# Substitutions in a designed minibinder against an ArsR family regulator from *Tistrella*

The target site poses a mixed chemical problem: broad aromatic and greasy side chains lie beside acidic, basic and hydroxyl-bearing ones. A small binder must cover the first group without stranding the charges of the second. The target is an ArsR family transcriptional regulator from *Tistrella*, a member of a family of DNA-binding proteins. Every structure and binding call here was computed by structure prediction; none was measured.

Target sequence: MTERDLTDRMDPAAGRRLAILRILIDQDGAANESVIGTNLWALQYRGLASAPDTVRADLDHLRDAGLVRTDWYRGMVMGAEITPRGRLYLRRQVPAVPGVAYPLIGD

Starting binder: MEFVEAYIQDKKGNVLKKISLSEVPAELMELAFELAEENKRFSGFPGSPIWIRLPDGNVLYLVPKEFKKRLEEQ

On the target, Trp41, Trp72, Met76 and Val77 offer nonpolar surface, Glu33 and Asp53 are acidic, and Arg56 and Arg74 are basic. In the starting model, binder helix 1 lay against target Tyr73 to Val77, binder Trp51 covered a patch from Glu33 to Val55, and binder Phe67 and Leu71 met target Trp41. This design was the first template.

## 1. Gly13Tyr

The substitution Gly13Tyr, in a binder loop, was predicted to bind more weakly, and the template was kept. Gly13 had made only slight contact with target Ala51 and Pro52, and Tyr13 could not be placed with confidence. The loop probably had little room for a bulky ring.

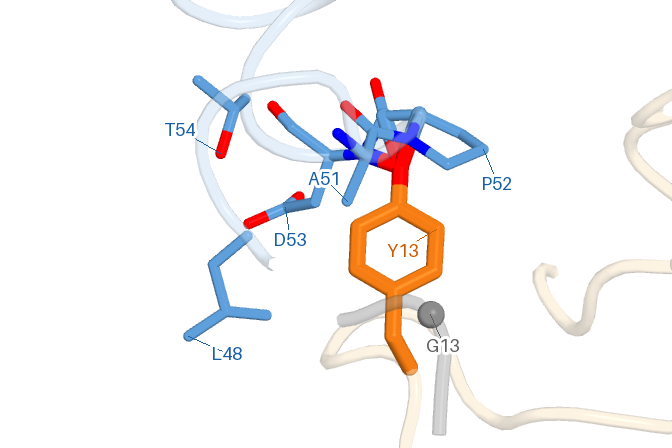
Gly13Tyr, with the old side chain in gray, the new one in orange and target Leu48, Ala51, Pro52, Asp53 and Thr54 in blue. In every panel, a dashed line is a polar contact in that particular model; a bond that most other predictions lack is treated as absent in the text.

## 2. Lys12Asn/Arg53Leu

Lys12Asn, in a loop, and Arg53Leu, in strand 3, together left predicted affinity essentially unchanged, so the template stayed. Asn12 still rested on target Leu48. Arg53 had sat near the like charge of target Arg56; Leu53 instead lay against Arg56, Trp72 and Met76, keeping its backbone hydrogen bond to Met76. Binder Phe67 lost its contact with target Trp41, which may have offset any gain.

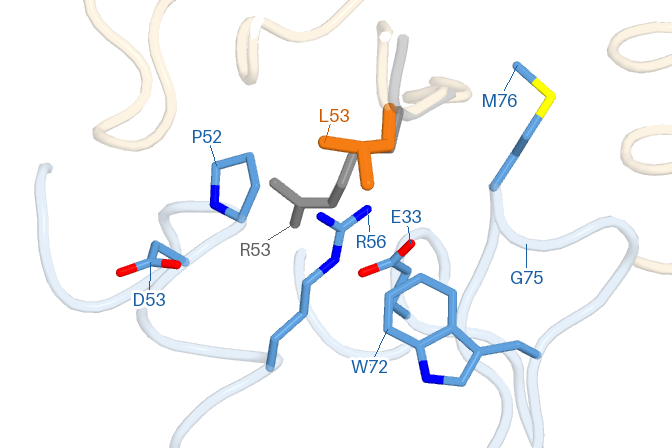
Arg53Leu beside target Glu33, Pro52, Asp53, Arg56, Trp72, Gly75 and Met76.

## 3. Trp51Asn

Trp51Asn, in strand 3, ranked about level with the template, which was retained. Trp51 had covered target Glu33, Ser34, Gly37, Ala51, Pro52 and Val55. Asn51 gave up all that packing and kept one listed contact, a hydrogen bond from its backbone to Ser34. The contacts do not explain why so large a loss cost nothing in the prediction.

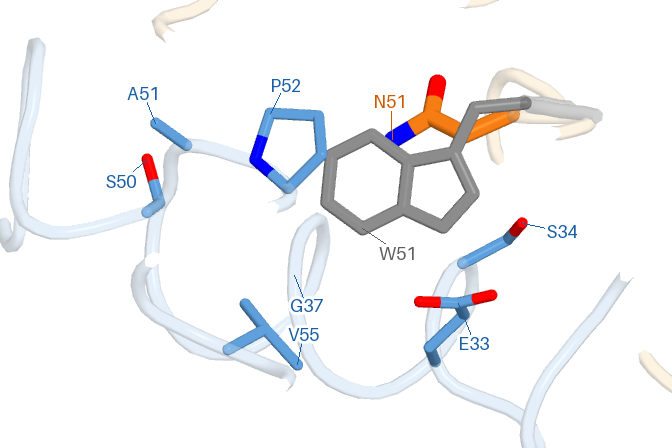
Trp51Asn beside target Glu33, Ser34, Gly37, Ser50, Ala51, Pro52 and Val55.

## 4. Leu31Tyr/Phe67Ile

With Leu31Tyr in helix 1 and Phe67Ile in helix 2, predicted binding was reduced, and the template did not change. Leu31 had lain against target Tyr73, Arg74 and Met76, and Phe67 against Trp41. Neither replacement settled into a confident position. Isoleucine lacks the aromatic ring that had faced Trp41, a possible factor, but the pair cannot be separated.

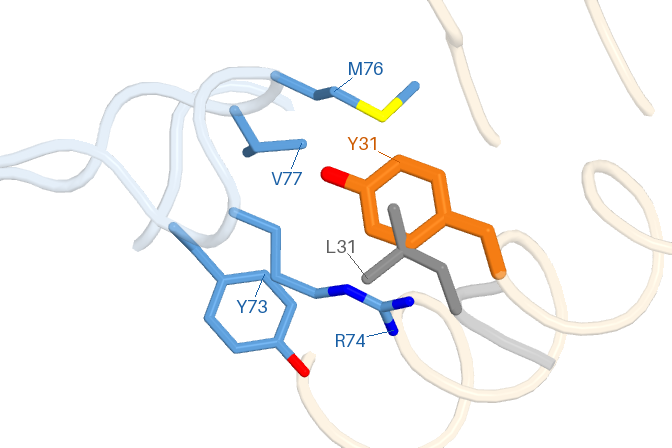
Leu31Tyr beside target Tyr73, Arg74, Met76 and Val77.

## 5. Leu31Asn

Leu31Asn, at the same helix 1 position but alone, was expected to reduce affinity, and the template was kept. The contacts of Leu31 with target Tyr73, Arg74 and Met76 gave way to a side chain with no dependable placement. Asparagine is polar and slightly smaller in its nonpolar reach, so it was probably a poor substitute for leucine against this largely nonpolar surface.

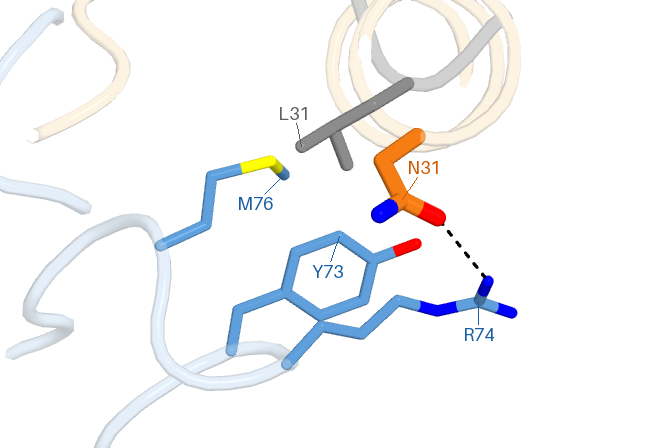
Leu31Asn beside target Tyr73, Arg74 and Met76.

## 6. Gln9Ile

Gln9Ile, in strand 1, was predicted to bind more tightly and became the new template. Gln9 had made no steady contact with the target, whereas Ile9 lay against Pro52. A nonpolar side chain probably suits proline better than an amide does. Elsewhere, the backbone of binder Pro49 gained a hydrogen bond to target Ser34, while binder Phe45 lost its contact with Trp41.

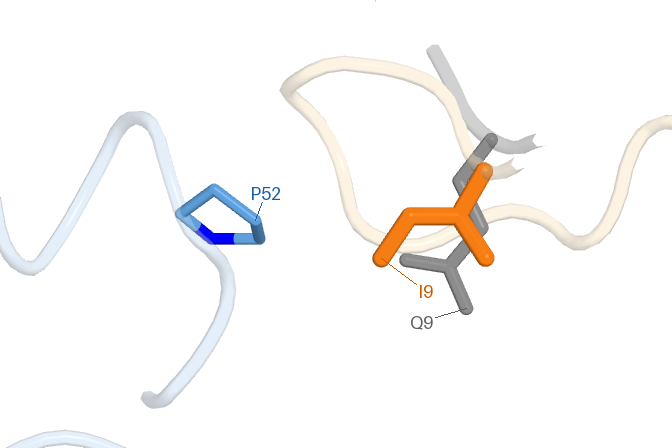
Gln9Ile beside target Pro52.

## 7. Trp51Gln

Trp51Gln ranked worse than the template carrying Ile9, which was retained. Gln51 kept only target Ser34, through packing and a backbone hydrogen bond, out of the broad patch that Trp51 had covered. Hydrogen bonds from binder Pro49 to Ser34 and from Arg53 to the backbone of Pro52 also disappeared, as did a salt bridge from Arg53 to Glu33. These wider losses plausibly explain the drop.

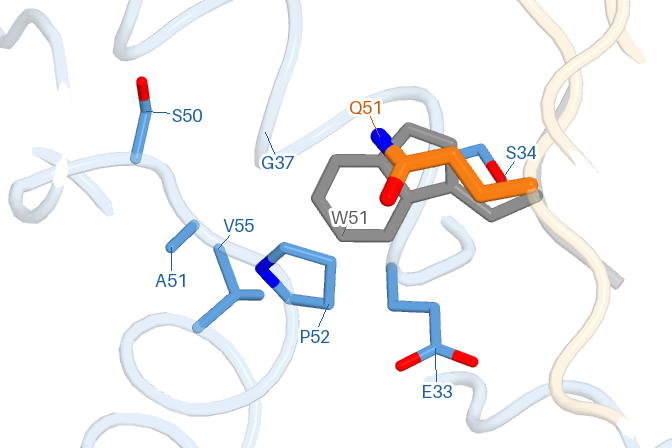
Trp51Gln beside target Glu33, Ser34, Gly37, Ser50, Ala51, Pro52 and Val55.

## 8. Leu31Ile/Gly44Pro/Ile52Leu

Leu31Ile in helix 1, Gly44Pro in a loop and Ile52Leu in strand 3 produced no clear change in predicted binding; the template stood. Ile31 kept target Tyr73 and Arg74 but lost Met76. Pro44 touched Asp26 lightly, where Gly44 had brushed Gln27. Leu52 held Met76 more loosely than Ile52 had, though binder Arg53 now packed there. That exchange may have balanced out.

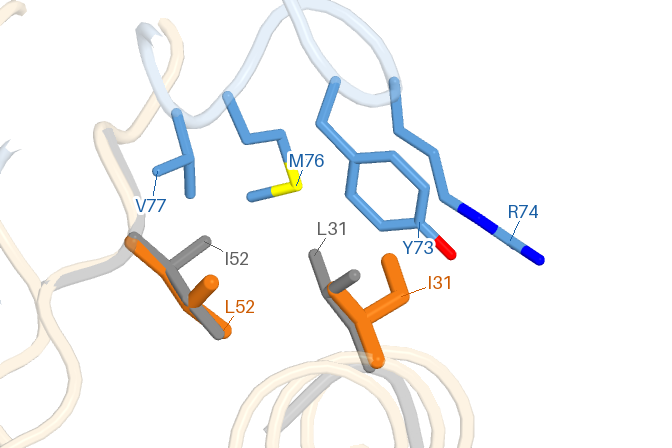
Leu31Ile and Ile52Leu beside target Tyr73, Arg74, Met76 and Val77.

## 9. Glu34Lys/Pro49Gly

Glu34Lys in helix 1 and Pro49Gly in a loop were together predicted to weaken binding, leaving the template in place. Glu34 had formed a salt bridge with target Arg74 and a hydrogen bond to Tyr73; Lys34 held nothing steadily. Gly49 lost the backbone hydrogen bond to Ser34 and most contact with Thr38, and binder Ser48 lost its hydrogen bond to Thr38. Placing a positive charge near Arg74 is a likely contributor, but the two effects were not isolated.

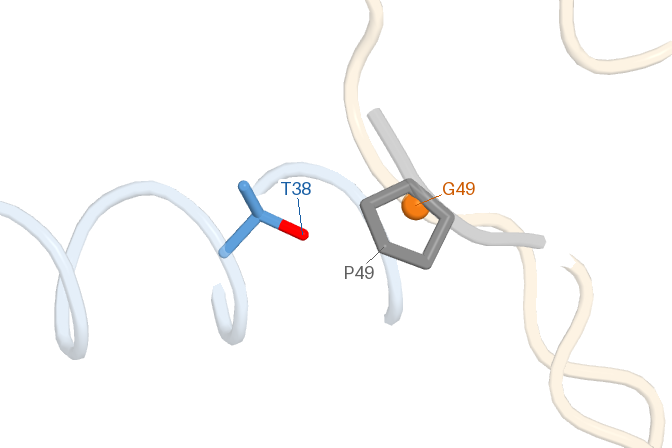
Pro49Gly beside target Thr38.

## 10. Gln74Glu

Gln74Glu, at the binder's C-terminal residue, left predicted affinity about where it was, and the template was kept. Gln74 had only grazed target Trp41, and Glu74 made no steady contact. With so little contact to lose, a neutral result is unsurprising.

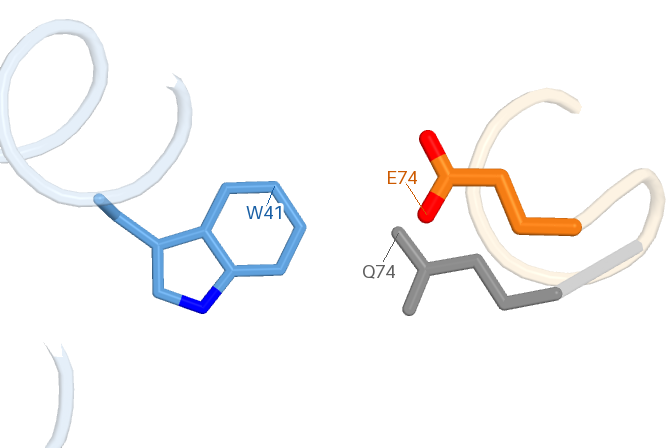
Gln74Glu beside target Trp41.

## 11. Trp51Leu

For Trp51Leu, binding was predicted to be far weaker, and the template was unchanged. Trp51 had spanned target Glu33, Ser34, Gly37, Ala51, Pro52 and Val55; Leu51 had no confident placement. Leucine is smaller and lacks an aromatic ring, so it probably could not cover the patch. Size alone, however, does not account for the neutral Asn51 result on the earlier template.

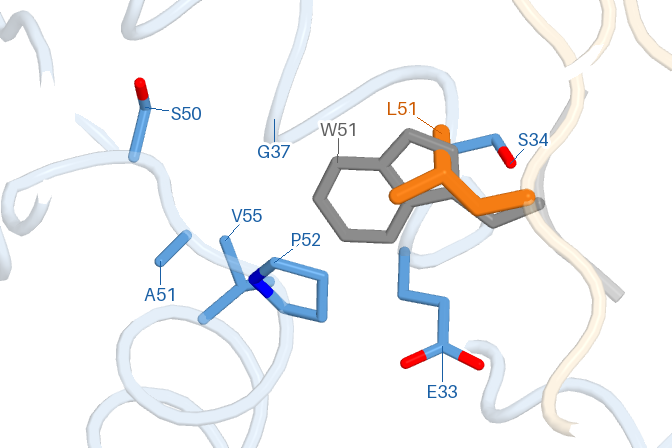
Trp51Leu beside target Glu33, Ser34, Gly37, Ser50, Ala51, Pro52 and Val55.

## 12. Phe45Leu

Phe45Leu, in a loop, was expected to reduce affinity, so the template remained. Leu45 still packed against target Thr38 and Ala42, as Phe45 had. The recorded losses lay nearby: binder Ser48 gave up its hydrogen bond to Thr38, and binder Arg53 its contact with Trp72. The smaller side chain may have supported the surrounding interface less well.

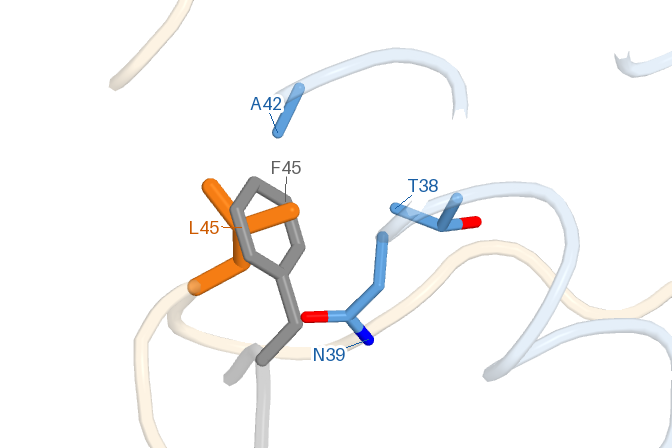
Phe45Leu beside target Thr38, Asn39 and Ala42.

## 13. Ile50Met/Phe67Leu/Leu71Phe

Ile50Met in strand 3, with Phe67Leu and Leu71Phe in helix 2, ranked far worse, and the template was kept. Phe67 and Leu71 had both packed on target Trp41, while Ile50 had only brushed Ser34. None of the three new side chains was placed confidently. Exchanging the ring and the aliphatic chain on helix 2 may have upset the fit to Trp41, but no single substitution can be blamed.

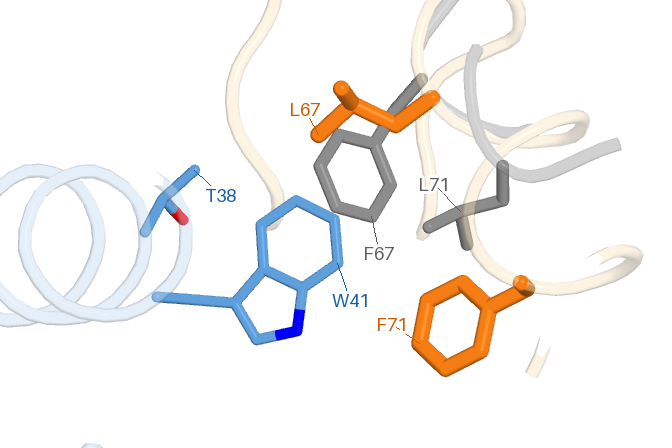
Leu71Phe and Phe67Leu laid onto the earlier design's pose, beside target Thr38 and Trp41.

## 14. Leu31Phe/Ser43Ala

Leu31Phe in helix 1 and Ser43Ala in a loop together improved predicted binding and were carried into the template. Phe31 kept target Tyr73, Arg74 and Met76 and added Val77. Ala43, like Ser43, only skimmed Gln27. The larger nonpolar surface of phenylalanine is the likelier source of the gain, though the pair was not tested apart.

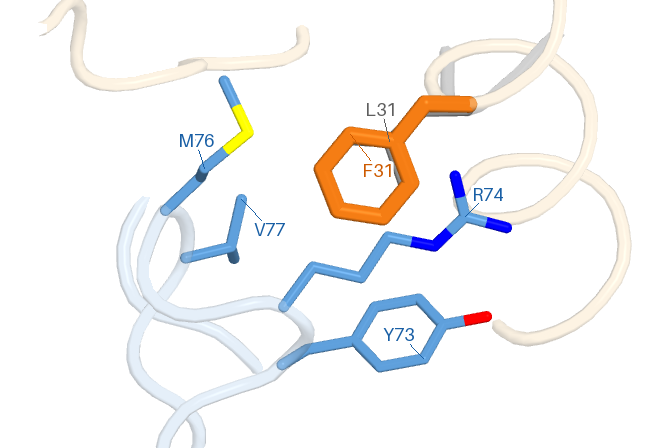
Leu31Phe beside target Tyr73, Arg74, Met76 and Val77.

## 15. Lys11Ala

Lys11Ala, in a loop, was predicted to enhance affinity and joined the template. Both residues packed on target Asp53 and shared a backbone-to-backbone hydrogen bond with it. The contacts therefore do not explain the improvement; they show only that the lysine side chain was not needed to keep them.

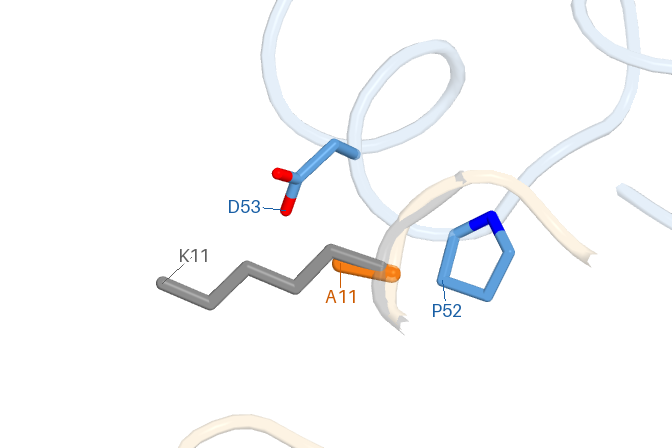
Lys11Ala beside target Pro52 and Asp53.

## 16. Ser48Val/Arg53Lys

Ser48Val in a loop and Arg53Lys in strand 3 together ranked better, and both were carried forward. Ser48 had hydrogen-bonded to target Thr38; Val48 packed on Ser34, Val35 and Thr38. Arg53 gave up a salt bridge with Asp53 and its crowded position by Arg56, while Lys53 lay against Trp72 and Met76 and kept the backbone bond to Met76. Binder Glu34 gained a hydrogen bond to Tyr73, and Leu28 lost Met76. Added nonpolar contact from valine may have helped, but the shares are unknown.

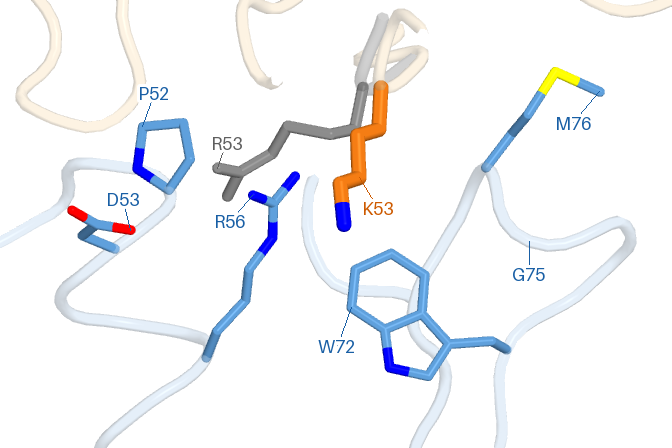
Arg53Lys beside target Pro52, Asp53, Arg56, Trp72, Gly75 and Met76.

## 17. Leu35Ile

Leu35Ile, in helix 1, gave predicted binding on a par with the template, which was retained. Both side chains packed on target Val77. They are nonpolar and equal in size, which fits the absence of a clear change.

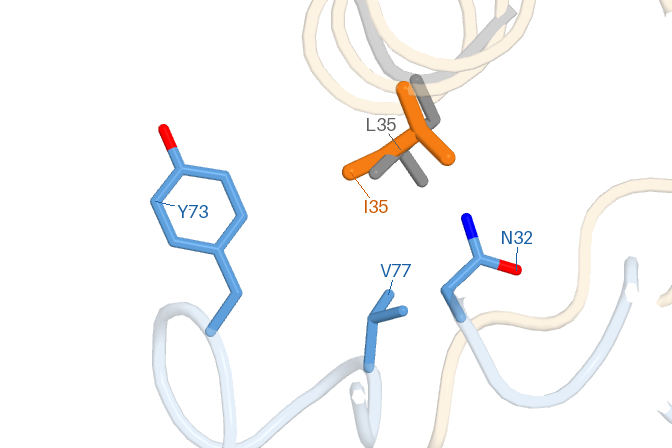
Leu35Ile beside target Asn32, Tyr73 and Val77.

## 18. Phe42Asn/Ala43Ser/Arg70Tyr

Phe42Asn and Ala43Ser in a loop, with Arg70Tyr in helix 2, were together predicted to bind more tightly and entered the template. Phe42 had touched target Gln27 and Ala30 lightly; the Asn42 side chain hydrogen-bonded to the backbone of Gln27 and packed on that residue. Ser43 added a backbone hydrogen bond to Gln27. Arg70 had made no steady contact, whereas Tyr70 packed on Trp41. Polar groups near Gln27 and a ring near Trp41 are both plausible contributors, not separable here.

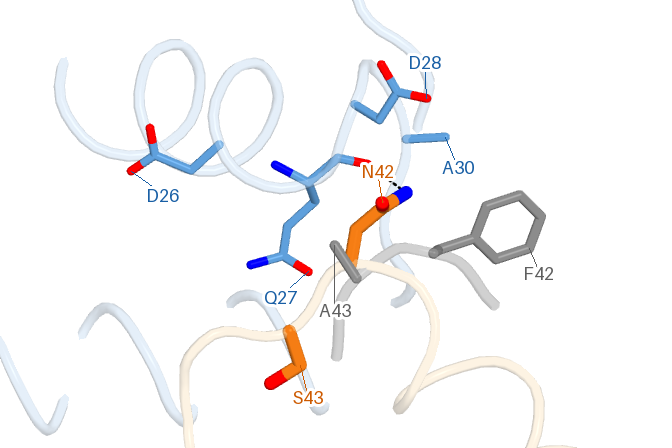
Phe42Asn and Ala43Ser beside target Asp26, Gln27, Asp28 and Ala30.

## The resulting design

The last template was the best overall and was predicted to bind far more tightly than the starting design. It carried Gln9Ile, Lys11Ala, Leu31Phe, Phe42Asn, Ser48Val, Arg53Lys and Arg70Tyr; position 43 had returned to serine. Its interface was modelled with confidence, but whether it binds is unknown.

Best design: MEFVEAYIIDAKGNVLKKISLSEVPAELMEFAFELAEENKRNSGFPGVPIWIKLPDGNVLYLVPKEFKKYLEEQ

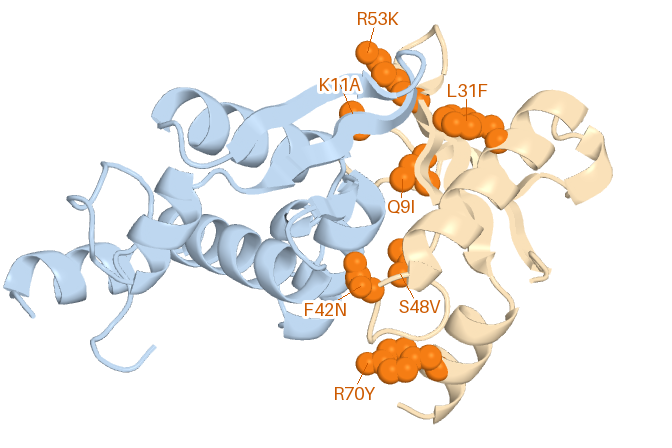
The whole final complex, with the target in pale blue, the binder in pale orange and the side chains that differ from the start as orange spheres.

## What this target wants from a binder

The predictions favor a large nonpolar side chain at binder position 31, facing target Tyr73 to Val77. Phenylalanine came with a gain, asparagine alone with a loss, and isoleucine in a neutral combination. Position 35 accepted leucine or isoleucine against Val77. Tryptophan remained the favored choice at 51: glutamine was worse and leucine far worse, although asparagine was neutral on the starting template.

Isoleucine at 9 suited target Pro52, and phenylalanine at 45 was preferred to leucine. Against target Trp41, the best design used Phe67, Tyr70 and Leu71; changes at 67 coincided with losses whenever other substitutions accompanied them, except where the residue was left alone. Valine at 48, lysine at 53, and asparagine and serine at 42 and 43 belonged to improved combinations, so their separate value is unproven.

The predictions advise against a bulky ring at 13 and, more tentatively, against a positive charge at 34, where glutamate can pair with target Arg74. Lysine at 11 was dispensable, and the terminal residue mattered little.